Engineer: The target is a bacterial 4-oxalocrotonate tautomerase-like domain-containing protein: MPYLNARICAPQSPETTNKIADFLTELTAEVLGKKKELTSVAVEYVSANEWFIGGTSLDSQGLATFYLDIKITEGSNTKNQKADYIQKVFAAFESVLGSLNPASYIVIHEVRADSWGYEGATQEFRYIKGKTL

The starting binder is a nanobody: QVQLVETGGGLVQAGGSLRLSCAASGSTFSKYSMGWFRQAPGKEREFVATILSAVDLAYYADSVKGRFTISRDNGKNMVYLQMHSLKPEDTAIYYCAATKGGRLFYIESYAYWGQGTQVTVSS

Here is the predicted structure of the unmutated complex.
Amino acid sequence: MPYLNARICAPQSPETTNKIADFLTELTAEVLGKKKELTSVAVEYVSANEWFIGGTSLDSQGLATFYLDIKITEGSNTKNQKADYIQKVFAAFESVLGSLNPASYIVIHEVRADSWGYEGATQEFRYIKGKTL
Amino acid sequence: QVQLVETGGGLVQAGGSLRLSCAASGSTFSKYSMGWFRQAPGKEREFVATILSAVDLAYYADSVKGRFTISRDNGKNMVYLQMHSLKPEDTAIYYCAATKGGRLFYIESYAYWGQGTQVTVSS
């Protein structure tokens, strides 16, 4: 169910891309309780001379960075789960990419259940369908 | 609360091998990422290797990459550092450490530390 978009400023390789997709899928399941088969991850690379932190390009800093945008249904996770997720995902990115600029952001977007879905149905519809009325 | 005890240090000739072990006790070991750090005489404690708790990922300092391998056995609450092709500059006290996450290359991220084990590499 969650959709993840990861933007990466680091040397690109199939091995790196596979590692990122794998740890995002695993951590999203383990920490946020989301189903792996419905976890959608897109990985995009940005050139180091086109990414700026503190007004300086990553090329001149010699550091990697990332930006993770994850969408989940509003109210489906606790504050403690979200804090734990941010902590573990940052650690995983550091272990795959090496030294990171500390201004590498993880943003958890909570989306109202009637405003997104998969397979042509809203998350709200799926919640109601699972109820016995 | 995690308690950590390192073993396996000793004297070895350059080019030799050692295997360090770190036994963990107390809280749930499987929830912690584990790291090895080392401190040579007169130097700051420096990062060596880390292995994550939730995913099968490890990372190595450039100075040891290709020579050292970190591994863990959650069933035995053990972390290992297999060292090959040892050099005199690998001489240091080696420390095992535990963290829940964050910045794995930095000492301040690790809440629990072992006592250290001495590794001495002679020329």

How does it sit?

Analyst: Numbering each chain sequentially, it rests mainly on helical surface. In CDR2, binder L52, V55, L57 and Y59 cover a largely hydrophobic patch including target F23, L27, A92 and V96. In CDR3, binder residues 102 to 105 run along target Q87, F90, A91, E94 and G98. Every structure and binding change here is computed, not measured.

Engineer: What does V55N+G102V do to complex formation?

Analyst: It is predicted to be disfavoured, with no reliable placement for the binder. Binder V55 originally touches target F23, E26 and L27, while binder G102 forms a backbone-to-backbone hydrogen bond with target Q87. Asparagine brings polarity to a greasy spot and valine may crowd that bond, but this trial cannot separate them.

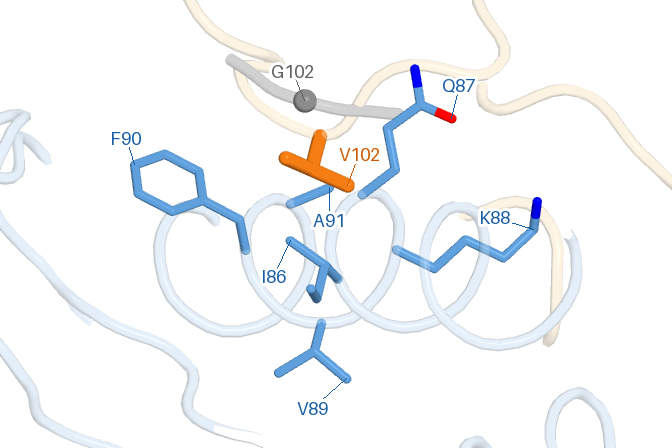
G102V overlaid on the earlier pose near target Q87, K88 and A91, with the old side chain gray, the new one orange and target residues blue. Only one of the repeated predictions is pictured each time, with dashes for its possible hydrogen bonds; the text counts only contacts that most of the models share.

Engineer: Does R103K+S109G damage binding?

Analyst: It does; predicted binding suffers, and the docking becomes uncertain. In the incumbent, our best design so far, binder R103 lies against target F90, and binder S109 has no lasting contact. Lysine changes the group meeting the ring, while glycine could loosen CDR3. Either might matter.

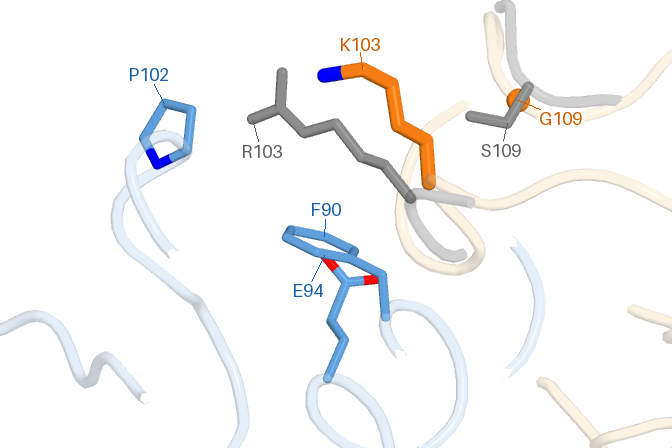
R103K+S109G overlaid on the earlier pose, with target F90, E94 and P102.

Engineer: How should V55R compare with the incumbent?

Analyst: Binding is likely impaired, and no dependable arrangement emerges. Arginine might seem a partner for target E26, but valine also touches target F23 and L27. I infer that a long, charged side chain suits that hydrophobic setting poorly.

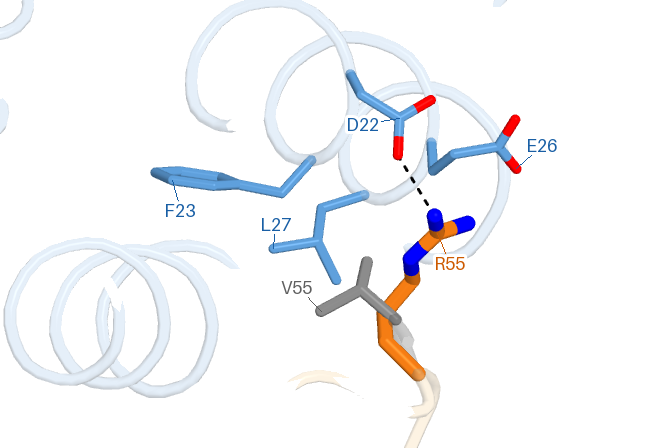
V55R beside target F23, E26 and L27.

Engineer: Is R103K alone a help, a hindrance or neither?

Analyst: A predicted hindrance, leaving the binder's position unresolved even with its S109 intact. Lysine keeps the charge, so charge alone appears insufficient. Arginine's flat guanidinium group may lie against target F90 in a way that an amine cannot.

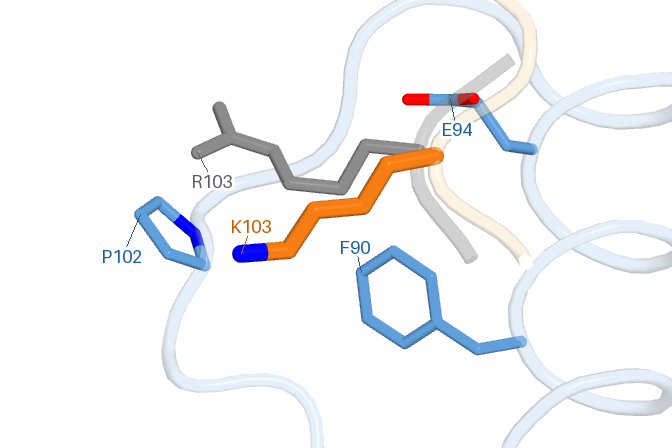
R103K overlaid on the earlier pose, with target F90, E94 and P102.

Engineer: What is the forecast for S53V?

Analyst: Complex formation is predicted to be disfavoured, with no trustworthy binding geometry. Binder S53 only grazes target K88, so its contact explains little. Branched valine might disturb the shape of CDR2.

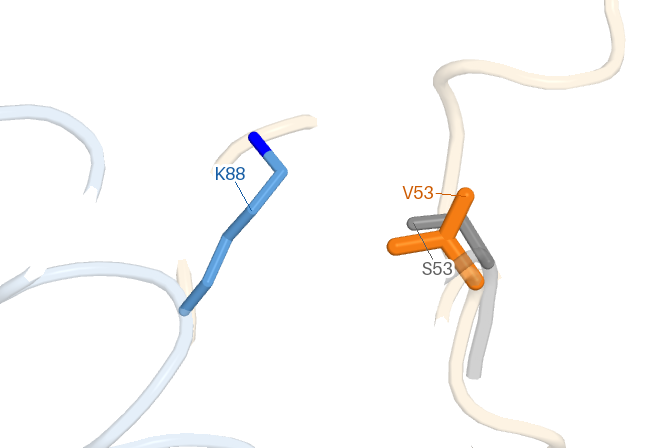
S53V overlaid on the earlier pose near target K88.

Engineer: Does R103A harm binding?

Analyst: In the prediction it does, and the complex is poorly defined. Alanine removes both the charge and most of the side chain that meets target F90. Together with the lysine result, this suggests that arginine's reach and shape matter.

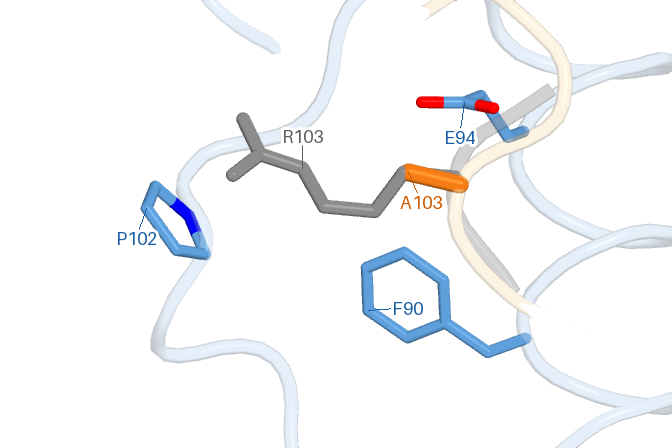
R103A overlaid on the earlier pose, with target F90, E94 and P102.

Engineer: Where do you expect G102L+L104Y to stand?

Analyst: Likely below the incumbent, without a credible docked structure. Binder G102 bonds to target Q87, and binder L104 rests on target A91 while making a backbone hydrogen bond to target E94. Both mutations add bulk close to the helix, so either could push CDR3 away.

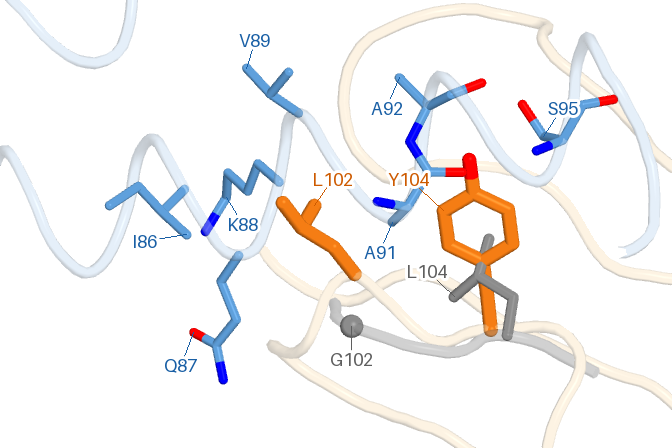
G102L+L104Y overlaid on the earlier pose, with target Q87, A91 and A92.

Engineer: What is your verdict on V55K+L104A?

Analyst: A hindrance, as modelled, with no clear seat for the binder. Lysine puts charge where valine meets target F23 and L27, and alanine trims the leucine covering target A91. Both plausibly weaken hydrophobic contact, in unknown shares.

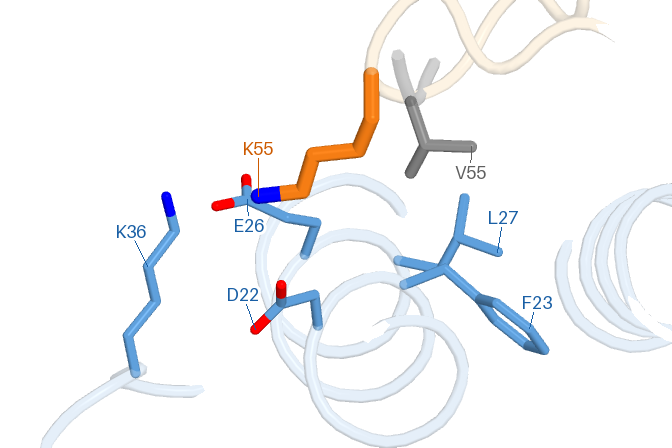
V55K beside target F23, E26 and L27.

Engineer: How does S33A+A111D affect complex formation?

Analyst: It is predicted to be favoured, making this the new incumbent. Neither binder position holds a steady target contact before or after, although binder L52 gains one with target A91. The effect may be indirect, through how the loops settle, and neither mutation can be credited alone.

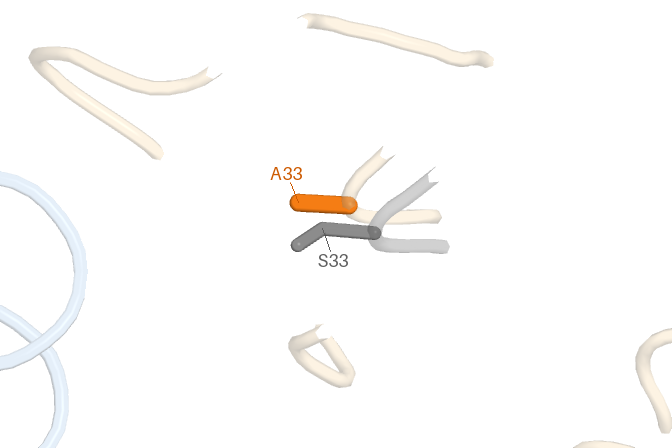
S33A, with no target residue close enough to be drawn.

Engineer: Does A54M damage binding?

Analyst: It doesn't; predicted binding improves, and it joins S33A+A111D in the incumbent. Alanine only brushes target L27 and E30, whereas methionine settles against target L27 and K88. Its flexible, nonpolar chain probably fills spare room. Binder K100 also gains a backbone hydrogen bond to target K88.

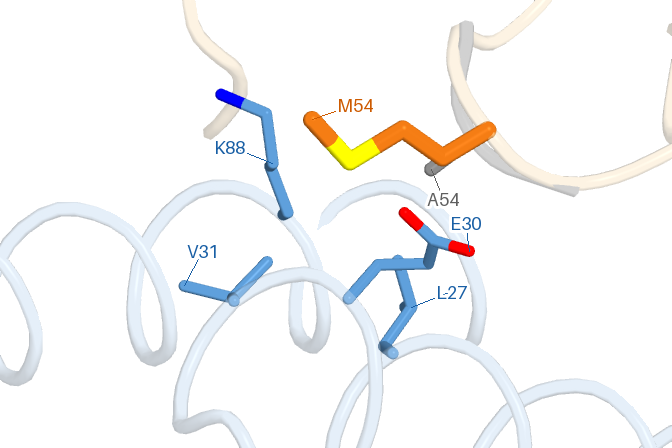
A54M among target L27, E30, V31 and K88.

Engineer: What is the expected outcome of K100R+G102K?

Analyst: Binding is likely to be severely impaired, and the binder has no convincing placement. The incumbent has backbone hydrogen bonds from binder K100 to target K88 and from binder G102 to target Q87. Lysine at 102 adds bulk and positive charge near target K88, but the arginine could contribute too.

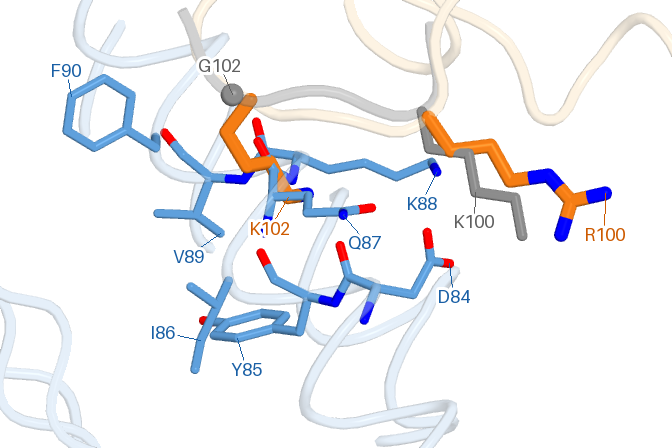
K100R+G102K overlaid on the earlier pose, with target D84, Q87 and K88.

Engineer: Would you call F105R a help, a hindrance or neither?

Analyst: A predicted help, so the incumbent takes it on. Phenylalanine lies against target E94 and G98; arginine only skims E94, while binder Y59 gains contact with that glutamate. A positive charge may suit this acidic neighbour, but no salt bridge is evident, and the contacts explain the gain only partly.

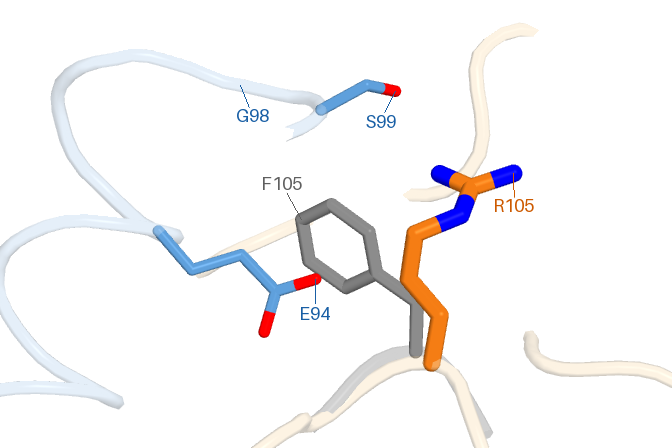
F105R near target E94, G98 and S99.

Engineer: What does V55Y mean for complex formation?

Analyst: It is predicted to be strongly disfavoured, with no settled orientation. Tyrosine offers plenty of nonpolar surface, but may be too large for valine's place against target F23, E26 and L27. Every replacement tried here is bulkier or more polar than valine, which suggests a snug hydrophobic site.

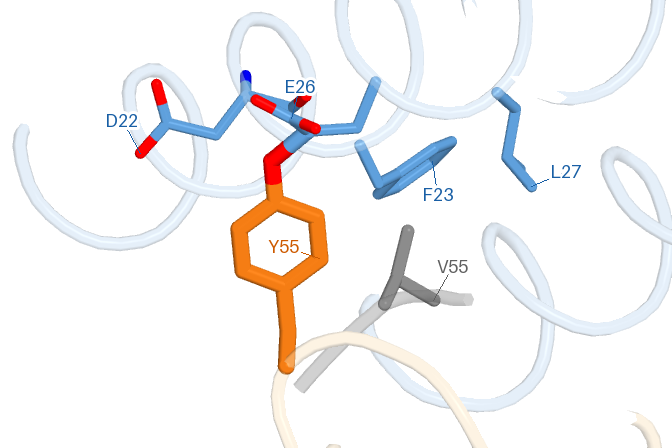
V55Y beside target F23, E26 and L27.

Engineer: Does G102Q hurt binding?

Analyst: It does; predicted binding suffers badly, and the pose becomes unreliable. This trial isolates position 102. Glutamine has the backbone atoms to bond with target Q87, but glycine probably permits a close approach or backbone bend that side chains hinder. That also fits the paired trials with valine, leucine and lysine.

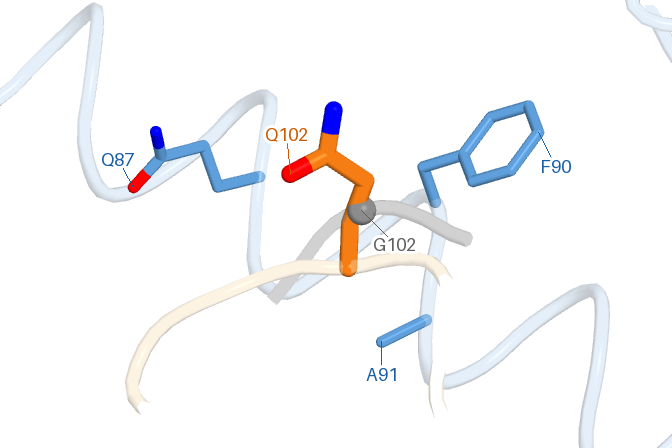
G102Q near target Q87, F90 and A91.

Engineer: How is K31P+G102Y expected to compare?

Analyst: Likely far worse than the incumbent, with the docking left in doubt. Binder K31 makes a backbone hydrogen bond to target K88, and proline restricts the backbone and lacks an amide hydrogen. Tyrosine could crowd the bond from binder G102 to target Q87. The latter might suffice, but proline's effect is not isolated.

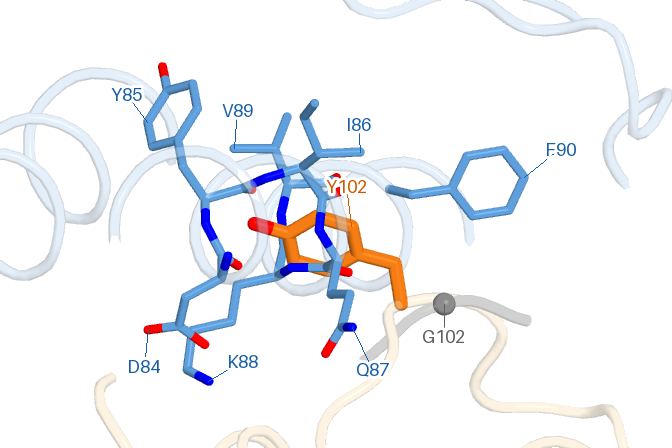
G102Y overlaid on the earlier pose, with target Q87, K88 and F90.

Engineer: What is your call on L104Y alone?

Analyst: A large predicted hindrance, with no well-supported complex. Leucine fits against target A91 alongside its backbone hydrogen bond to target E94, and a rigid ring may upset both. Alanine also fares poorly here, though only in a pair, so a medium-sized aliphatic chain seems the best fit.

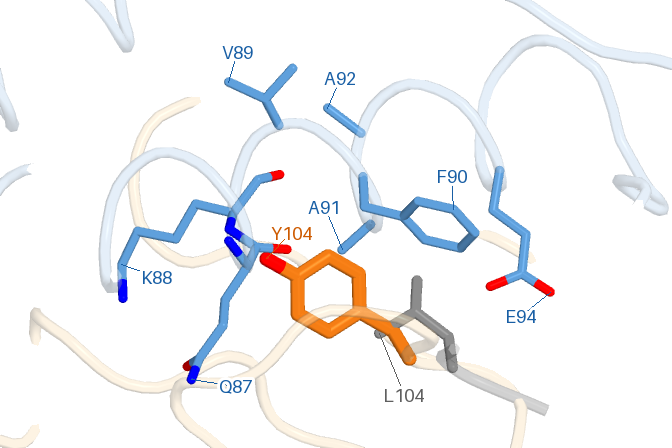
L104Y overlaid on the earlier pose, with target F90, A91 and E94.

Engineer: What do you predict for Y59S+K100R?

Analyst: Complex formation is predicted to be disfavoured, so the incumbent stays. Binder Y59 covers target E94, S95 and G98, whereas serine makes only glancing contact with S95. Binder R100 keeps the backbone hydrogen bond to target K88 but brings its positive charge near that lysine. Lost packing and repulsion could both contribute.

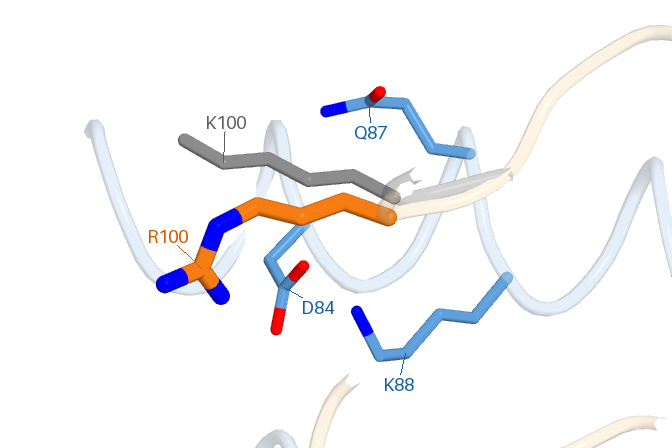
K100R near target D84, Q87 and K88.

Engineer: Which design comes out best overall?

Analyst: The one carrying S33A+A54M+F105R+A111D. It is predicted to bind far better than the start, with moderate confidence in the interface, where binder M54 now rests against target E30 and K88.

Its sequence is: QVQLVETGGGLVQAGGSLRLSCAASGSTFSKYAMGWFRQAPGKEREFVATILSMVDLAYYADSVKGRFTISRDNGKNMVYLQMHSLKPEDTAIYYCAATKGGRLRYIESYDYWGQGTQVTVSS

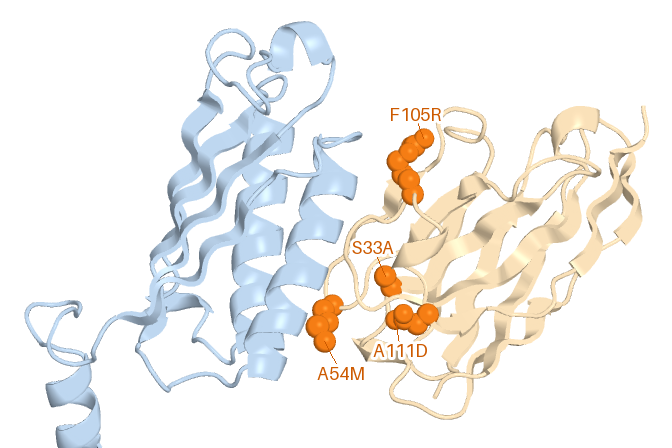
The whole final complex, with the target pale blue, the binder pale orange and side chains that differ from the start as orange spheres.

Engineer: What does this target want from a binder?

Analyst: The predictions favour closely fitted hydrophobic contact from CDR2: compact valine at binder 55 against target F23 and L27, flexible methionine at 54, and small serine at 53. Binder L52 and L57, never varied, cover target A91, A92 and V96, with Y59 beside target E94 and S95.

In CDR3, they favour glycine at binder 102 for the backbone bond to target Q87, arginine at 103 against target F90, and leucine at 104 over target A91. Binder K31 and K100 add backbone bonds to target K88. Arginine is preferred to phenylalanine at binder 105, and S33A+A111D is favoured as a pair.

They argue against charge or bulk at binder 55, branching at 53, any of the tested side chains at 102, lysine or alanine at 103, and tyrosine at 104.